Researcher: A methionine lies amid the mostly helical site on our target, an HPt domain-containing protein from Flammeovirga. The binder is a nanobody, and numbering runs sequentially along each chain.

Target: MSTVQNPKMYDLTQLQALSRGDDSFVTKMIDSFLTNLNEGMEEINEAKSYNDWSTIAKVAHRLKPSFQILGVSSLSDVILHLEKDYLLDDFDEKGYIEIINTFLTSSSILKDQIQQFLHN

Starting binder: ELQLVESGGGLVQAGGSLTVSCAASGRTDSILFMGWSRQAPGKERELVAGILGGNITAYADTVKGRFTISRDNAKNTLYLQMNSLKPEDTAMYYCAAITLTYSGKLVKYWGQGTQVTVSG

In silico complex, binder last:
């Protein structure tokens, strides 16, 4: 018997160490993170439709600290590219759109994993 | 290094209000999370409120609706406004922070605490 799942993208160790035996606070923080992530994904989807790259960069910047503390290291480079690449002299619009799509797809997987954690 | 200094504790009657503060100094630009823990005599430390990133907040159920966490980034000061205080809120209140080092490590810091005593 084996189950094939996407690798776990997050690590709650740092928040759990602060709450020390009270997982209810970690759950509250994660609920707030999910709300912020859903809002950010909607903002990015809308901004993508208007080629509003600066808004996408602002949303990525807003999400970055929470991804860092939750140990979402698999998206660290993606977030940095979203923040900075639209400012490059040789900006690659097609490549940037691919990065946006990677962020949205990976964030959807992250969201599902965290929702399963919250409901188990 | 980061240093956290709490202030504003004191004696308050049940039903009253009090604001405690935490001044952060040093490498304040690396702060990803700030929060408040409390420890009553003979009890384990409890994380009661936190801010992740710029705007993701959470509260323990025991304080939700009564306590408000906020941060003044210009002054690098974290606040906890405590309303409708109960004797059960009597505790030493500690400021906590999680920072990100240049090497990408997460480091936790604690203040020395400020005493809140609720009589009645």
């Amino acid at each position: 018997m084996s189950t094939v799942q996407n690798p776990k993208m997050y690590d709650l160790t740092q928040l759990q160490a602060l709450s020390r035996g009270d997982d209810s606070f970690v759950t509250k923080m994660i609920d707030s993170f999910l709300t912020n992530l859903n809002e950010g994904m909607e903002e990015i989807n809308e901004a993508k439709s208007y080629n509003d790259w600066s808004t996408i960069a602002k949303v990525a910047h807003r999400l970055k600290p929470s991804f860092q503390i939750l140990g979402v290291s698999s998206l660290s480079d993606v977030i940095l590219h979203l923040e900075k690449d639209y400012l490059l002299d040789d900006f690659d619009e097609k490549g940037y759109i691919e990065i946006i799509n990677t962020f949205l797809t990976s964030s959807s997987i992250l969201k599902d994993q965290i929702q399963q954690f919250l409901h188990n | 290094e980061l240093q956290l200094v709490e202030s504003g504790g004191g004696l308050v009657q049940a039903g009253g209000s009090l604001t405690v503060s935490c001044a952060a100094s040093g490498r304040t630009d690396s702060i990803l999370f700030m929060g408040w823990s409390r420890q009553a005599p003979g009890k384990e430390r409890e994380l009661v409120a936190g801010i992740l990133g710029g705007n993701i907040t959470a509260y323990a159920d025991t304080v939700k609706g009564r306590f408000t966490i906020s941060r003044d980034n210009a002054k690098n000061t974290l606040y906890l406004q405590m309303n409708s205080l109960k004797p059960e809120d009597t505790a030493m209140y500690y400021c906590a922070a999680i920072t990100l080092t240049y090497s990408g490590k997460l480091v936790k810091y604690w203040g020395q605490g400020t005493q809140v005593t609720v009589s009645g």

Modeller: Every structure and binding outcome here is predicted from modelled complexes, not measured.

Researcher: The first candidate has tyrosine in place of Phe33, a CDR1 residue resting against the target's Leu15, Leu18, Met29 and Ile69. Is it a stronger or weaker binder than the start?

Modeller: Weaker, by prediction. Tyrosine keeps only Leu18, while the binder's Ile98 loses target Gln14 and its Trp110 loses target Leu18. The added hydroxyl probably fits poorly in this nonpolar patch.

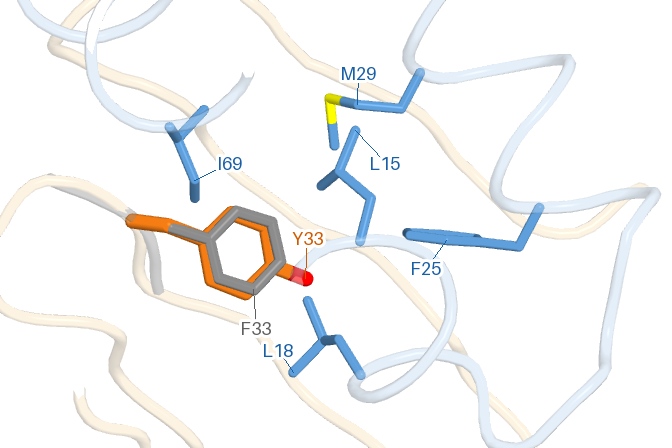
Tyrosine (orange) in place of Phe33 (gray), with target Leu15, Leu18, Met29 and Ile69 (blue). Throughout, dashed lines are the polar contacts of just the one model drawn; the text counts only contacts that most of the models share.

Researcher: Take isoleucine in place of Gly50, asparagine in place of Ile98 and serine in place of Leu106. Gly50, in CDR2, grazes target Phe25 and Met29. The others, in CDR3, both touch target Gln14 and Ile69, and Ile98 also reaches Leu18. What would you anticipate?

Modeller: A large predicted decline, with no reliable pose. Crowding or lost hydrophobic packing could be responsible.

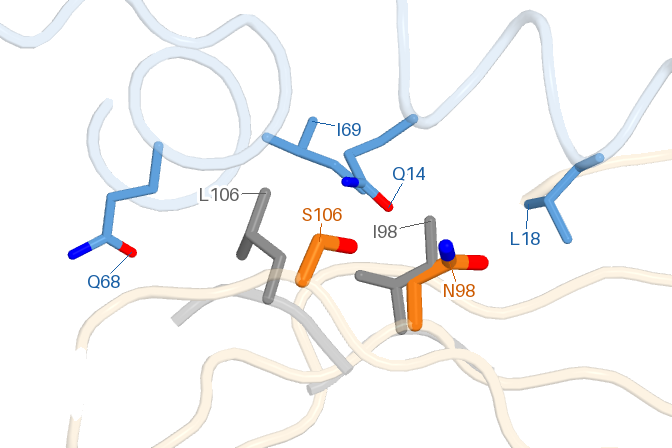
Serine in place of Leu106 and asparagine in place of Ile98, laid onto the earlier pose beside target Gln14, Leu18 and Ile69.

Researcher: What happens with serine in place of Asn55, proline in place of Thr57 and threonine in place of Ile98? In CDR2, Asn55 brushes target Asn36 and Arg62, and Thr57 makes a backbone hydrogen bond to target Ser32. Ile98 packs as before.

Modeller: Predicted binding falls sharply, and no convincing complex emerges. Proline may disturb the backbone bond, and threonine offers less nonpolar surface, but neither is tested alone.

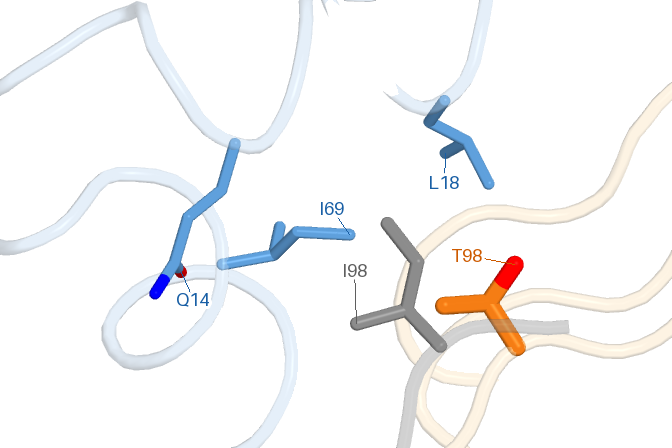
Threonine in place of Ile98, with target Gln14, Leu18 and Ile69.

Researcher: Up, down or flat with valine in place of Ile56, which sits in CDR2 against target Ser32, Phe33 and Asn36?

Modeller: Up, in the prediction, making this the current lead. Valine touches the same residues, so the contacts don't explain the gain.

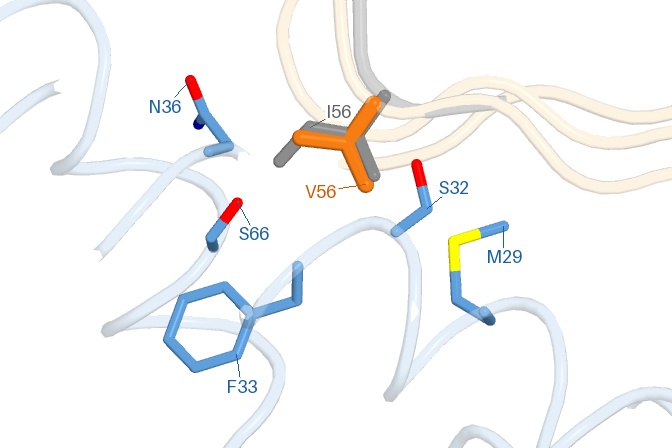
Valine in place of Ile56, with target Ser32, Phe33 and Asn36.

Researcher: Suppose the lead acquires leucine in place of Ala58, tryptophan in place of Tyr59 and valine in place of Lys108. In CDR2, Ala58 nestles against target Phe25, Lys28 and Met29, and Tyr59 skims the first two. Lys108, in CDR3, lies on target Leu18. Which way does binding move?

Modeller: Far downward, by prediction, with no dependable pose. The larger CDR2 side chains may crowd the target helix, though no single substitution can be blamed.

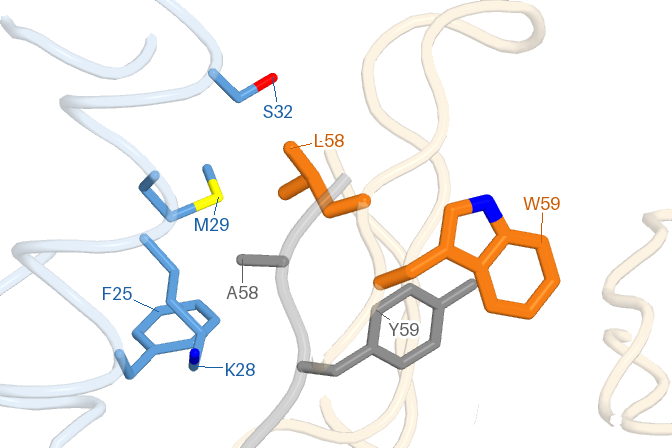
Leucine in place of Ala58 and tryptophan in place of Tyr59, with target Phe25, Lys28 and Met29.

Researcher: Consider phenylalanine in place of Tyr59, leucine in place of Ile98 and tyrosine in place of Lys108. Ile98 now touches target Leu18 and Ile69, and the others sit as before. Stronger or weaker?

Modeller: Much weaker, as modelled, and the binder's placement is uncertain. Even leucine's different branching might spoil a close fit, but its effect is mixed with the others.

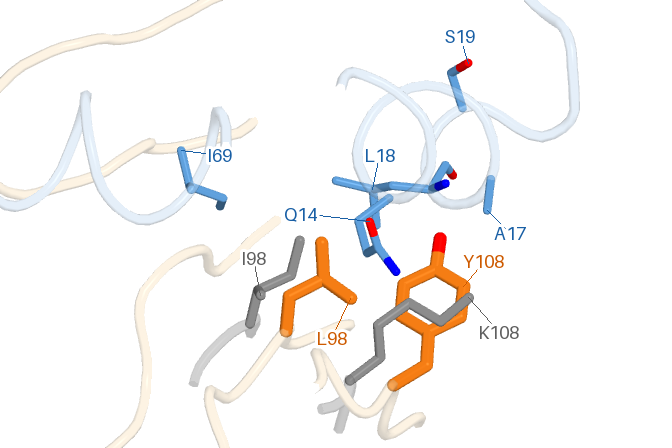
Leucine in place of Ile98 and tyrosine in place of Lys108, with target Gln14, Leu18 and Ile69.

Researcher: What would you expect from phenylalanine in place of Leu32, the CDR1 residue against target Pro65, Gln68 and Ile69?

Modeller: A steep decline in predicted binding, without a trustworthy pose. Both side chains are hydrophobic, so the ring's size or rigid shape is the likely problem.

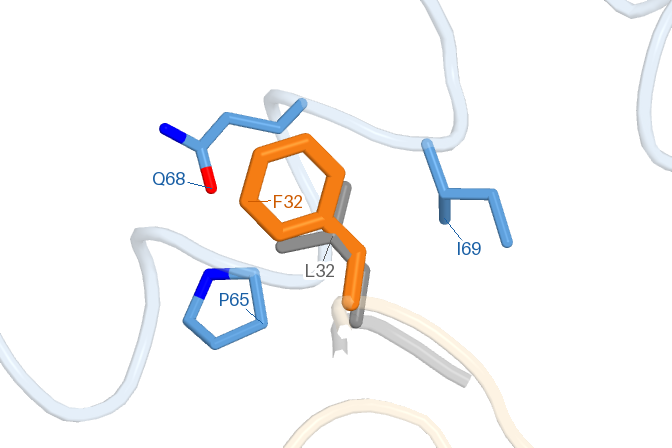
Phenylalanine in place of Leu32, with target Pro65, Gln68 and Ile69.

Researcher: What happens with glutamine in place of Ala58, beside target Phe25, Lys28 and Met29?

Modeller: Predicted binding decreases. Glutamine keeps target Lys28 and hydrogen-bonds to Ser32, but the pose shifts. The binder's Phe33 and Ile98 pick up target Phe25, and its Leu47 gains a backbone hydrogen bond to target Asp22. Meanwhile binder Phe33 and Leu47 leave target Leu18, and the former also leaves Ile69. Accommodating the longer side chain apparently costs more than the new contacts repay.

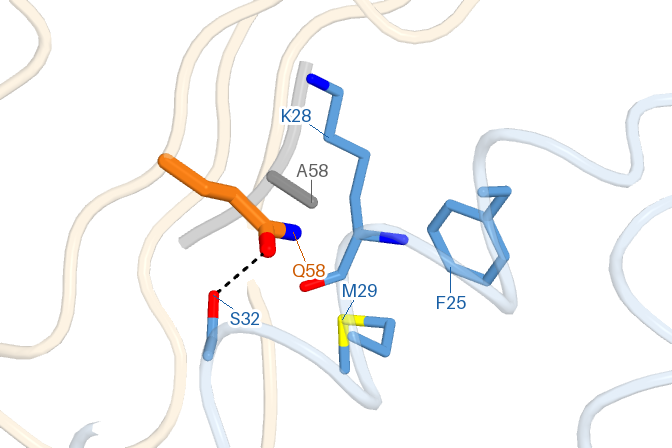
Glutamine in place of Ala58, with target Phe25, Lys28, Met29 and Ser32.

Researcher: Next come glutamine in place of Asn55, glutamine in place of Leu100 and tryptophan in place of Lys108. In the current lead, Asn55 hydrogen-bonds to target Asn36 and leans on Arg62. CDR3's Leu100 meets target Gln68, and Lys108 meets target Leu18. Up, down or flat?

Modeller: Far down, in the prediction. Gln55 keeps Arg62 but loses the Asn36 bond, Gln100 hydrogen-bonds to Gln68, and Trp108 lies on Leu18. The binder's Val56 loses target Phe33, and its Trp110 loses Leu18. The new tryptophan may displace that neighbour, though the substitutions can't be separated.

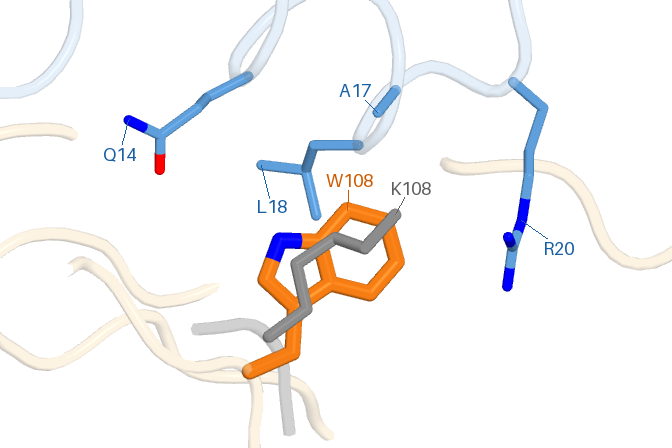
Tryptophan in place of Lys108, with target Gln14, Leu18 and Arg20.

Researcher: If the lead takes only threonine in place of Asn55, the partner of target Asn36 and Arg62, where does binding move?

Modeller: Downward, the prediction says. Threonine scarcely reaches either residue, probably because its short, branched side chain cannot reproduce the amide's hydrogen bond.

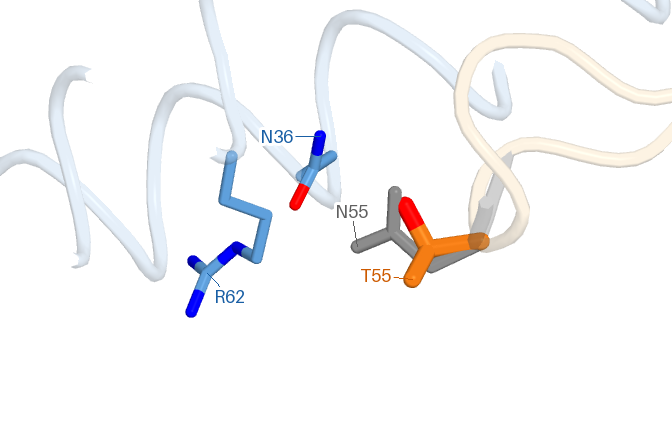
Threonine in place of Asn55, with target Asn36 and Arg62.

Researcher: Is the binder stronger or weaker with threonine in place of Lys108, which rests on target Leu18?

Modeller: Stronger, as predicted binding goes, so it joins Val56 in the current lead. Threonine trades the Leu18 contact for a hydrogen bond to target Gln14. That bond plausibly accounts for the gain, even though binder Phe33 loses touch with target Ile69.

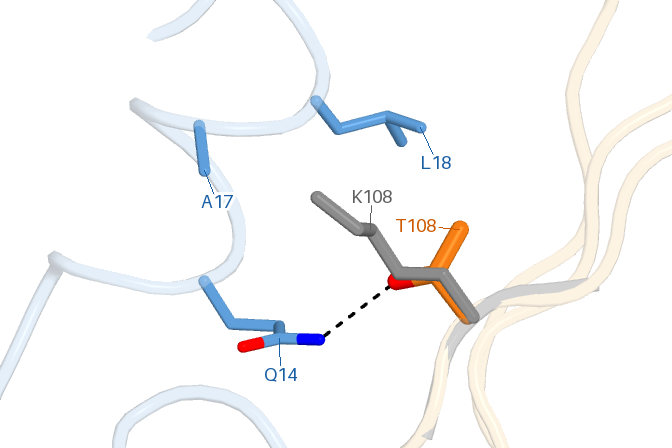
Threonine in place of Lys108, with target Gln14, Ala17 and Leu18.

Researcher: What would you anticipate from lysine in place of Leu52, which lies in CDR2 against target Met29, Ser66 and Ile69?

Modeller: A large predicted decline, with no credible pose. Burying a charge against this largely nonpolar surface is probably too costly.

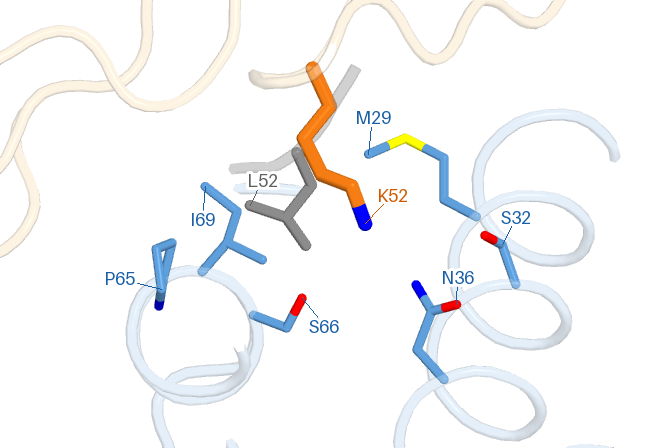
Lysine in place of Leu52, with target Met29, Ser66 and Ile69.

Researcher: And with glycine in place of Ala58, whose methyl group meets target Phe25, Lys28 and Met29, what happens?

Modeller: Computed binding drops a long way. Glycine only grazes Phe25 and Met29. Binder Asn55 loses its bond to target Asn36, and Val56 leaves target Phe33, although Leu106 gains a backbone hydrogen bond to target Gln14. Given the glutamine result, alanine seems big enough to seat CDR2 yet small enough to fit.

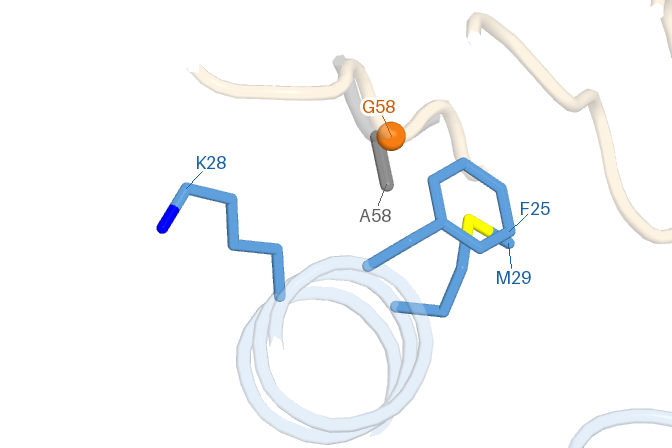
Glycine in place of Ala58, with target Phe25, Lys28 and Met29.

Researcher: Now combine lysine in place of Leu52, methionine in place of Asn55 and leucine in place of Thr108. Leu52 packs as before, while Asn55 and Thr108 hydrogen-bond to target Asn36 and Gln14 respectively. Up, down or flat?

Modeller: Sharply down, by prediction, and the pose is unresolved. Lysine does comparable harm alone, so this says little about the other two, though both remove hydrogen-bonding groups.

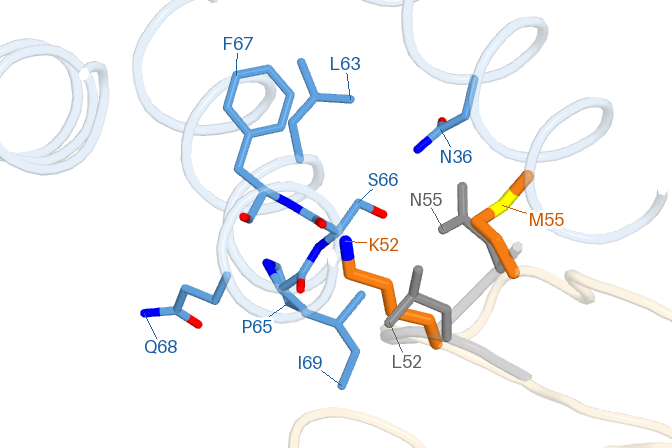
Lysine in place of Leu52 and methionine in place of Asn55, laid onto the earlier pose beside target Asn36, Ser66 and Ile69.

Researcher: Suppose the lead gets aspartate in place of Asn55, next to target Asn36 and Arg62. Which direction?

Modeller: Probably nowhere. Predicted binding is about level, and the lead stays unchanged. Aspartate forms a salt bridge with Arg62 but gives up the Asn36 hydrogen bond, which looks like an even trade.

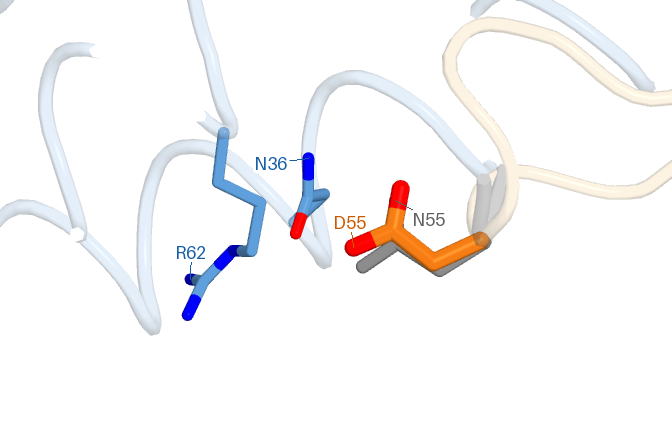
Aspartate in place of Asn55, with target Asn36 and Arg62.

Researcher: Stronger or weaker with leucine in place of Gly50, which lightly touches target Phe25 and Met29?

Modeller: Far weaker, as modelled, with no reliable placement. The earlier candidate carrying isoleucine here fares similarly, so there may simply be no room for a bulky side chain.

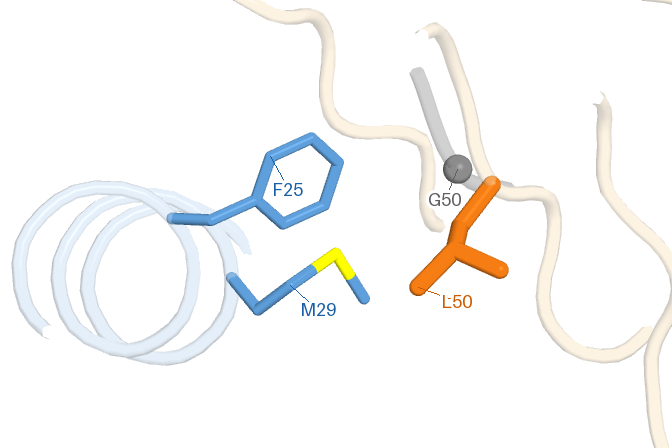
Leucine in place of Gly50, with target Phe25 and Met29.

Researcher: What would you expect from serine in place of Asp29, isoleucine in place of Leu52 and aspartate in place of Asn55? Asp29, in CDR1, has no consistent target contact. Leu52 meets target Met29, Ser66 and Ile69, and Asn55 meets target Asn36 and Arg62.

Modeller: A predicted improvement, and all three enter the current lead. Ile52 keeps leucine's contacts and adds target Pro65, Asp55 forms its salt bridge with Arg62, and binder Phe33 regains target Ile69. Ser29 still has no steady partner. Since aspartate alone is neutral, better packing by isoleucine is a plausible explanation, but no candidate isolates it.

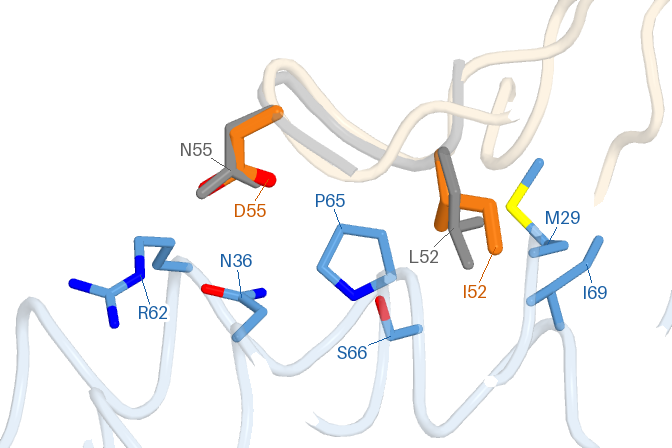
Isoleucine in place of Leu52 and aspartate in place of Asn55, with target Met29, Arg62, Pro65 and Ile69.

Researcher: What happens with glycine in place of Ser30, a CDR1 residue with no lasting target contact?

Modeller: Predicted binding stays about the same, so the lead keeps serine. Glycine makes no steady contact either, which probably explains the indifference.

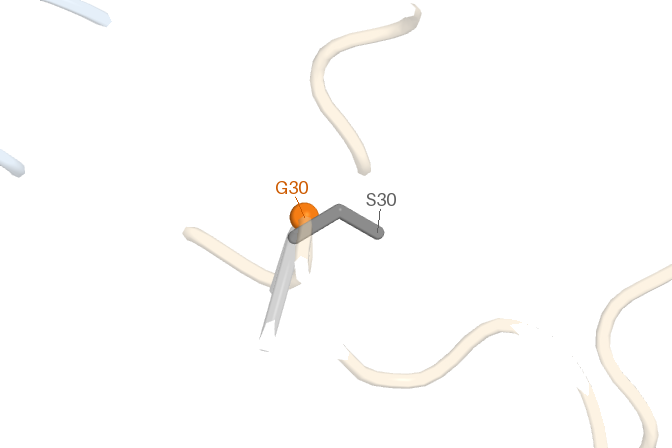
Glycine in place of Ser30, with no target residue close enough to draw.

Researcher: Which design ranks highest overall?

Modeller: The one carrying Ser29, Ile52, Asp55, Val56 and Thr108. It is predicted to bind far better than the start, with a confidently modelled interface.

Its sequence: ELQLVESGGGLVQAGGSLTVSCAASGRTSSILFMGWSRQAPGKERELVAGIIGGDVTAYADTVKGRFTISRDNAKNTLYLQMNSLKPEDTAMYYCAAITLTYSGKLVTYWGQGTQVTVSG

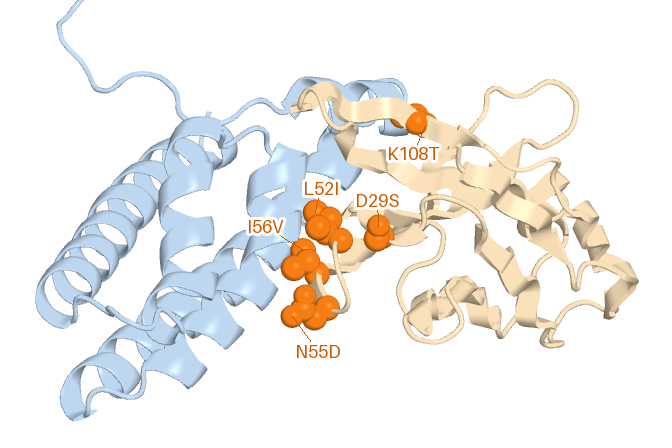
The final complex, with the target pale blue, the binder pale orange and side chains that differ from the start as orange spheres.

Researcher: What does this target want from a binder?

Modeller: The predictions favor closely fitted hydrophobic side chains over the target's Leu18, Phe25, Met29 and Ile69. The binder supplies Leu32, Phe33, Ile52, Ala58, Ile98 and Leu106, supported by framework Leu47 and Trp110. Nearby, valine is preferred to isoleucine at binder position 56.

Around that core, they favor polar partners: Thr108 for target Gln14, and either aspartate at 55 for target Arg62 or asparagine for target Asn36. The best design also keeps Thr57's backbone bond to target Ser32 and Asp61's salt bridge to target Lys28.

In the binder, they argue against phenylalanine at 32, tyrosine at 33, bulk at 50, lysine at 52, threonine at 55, and either enlarging or removing the side chain at 58. Replacing Ile98 or putting hydrophobic residues at 108 also fares badly, but those substitutions appear only in combinations, so that warning is less certain.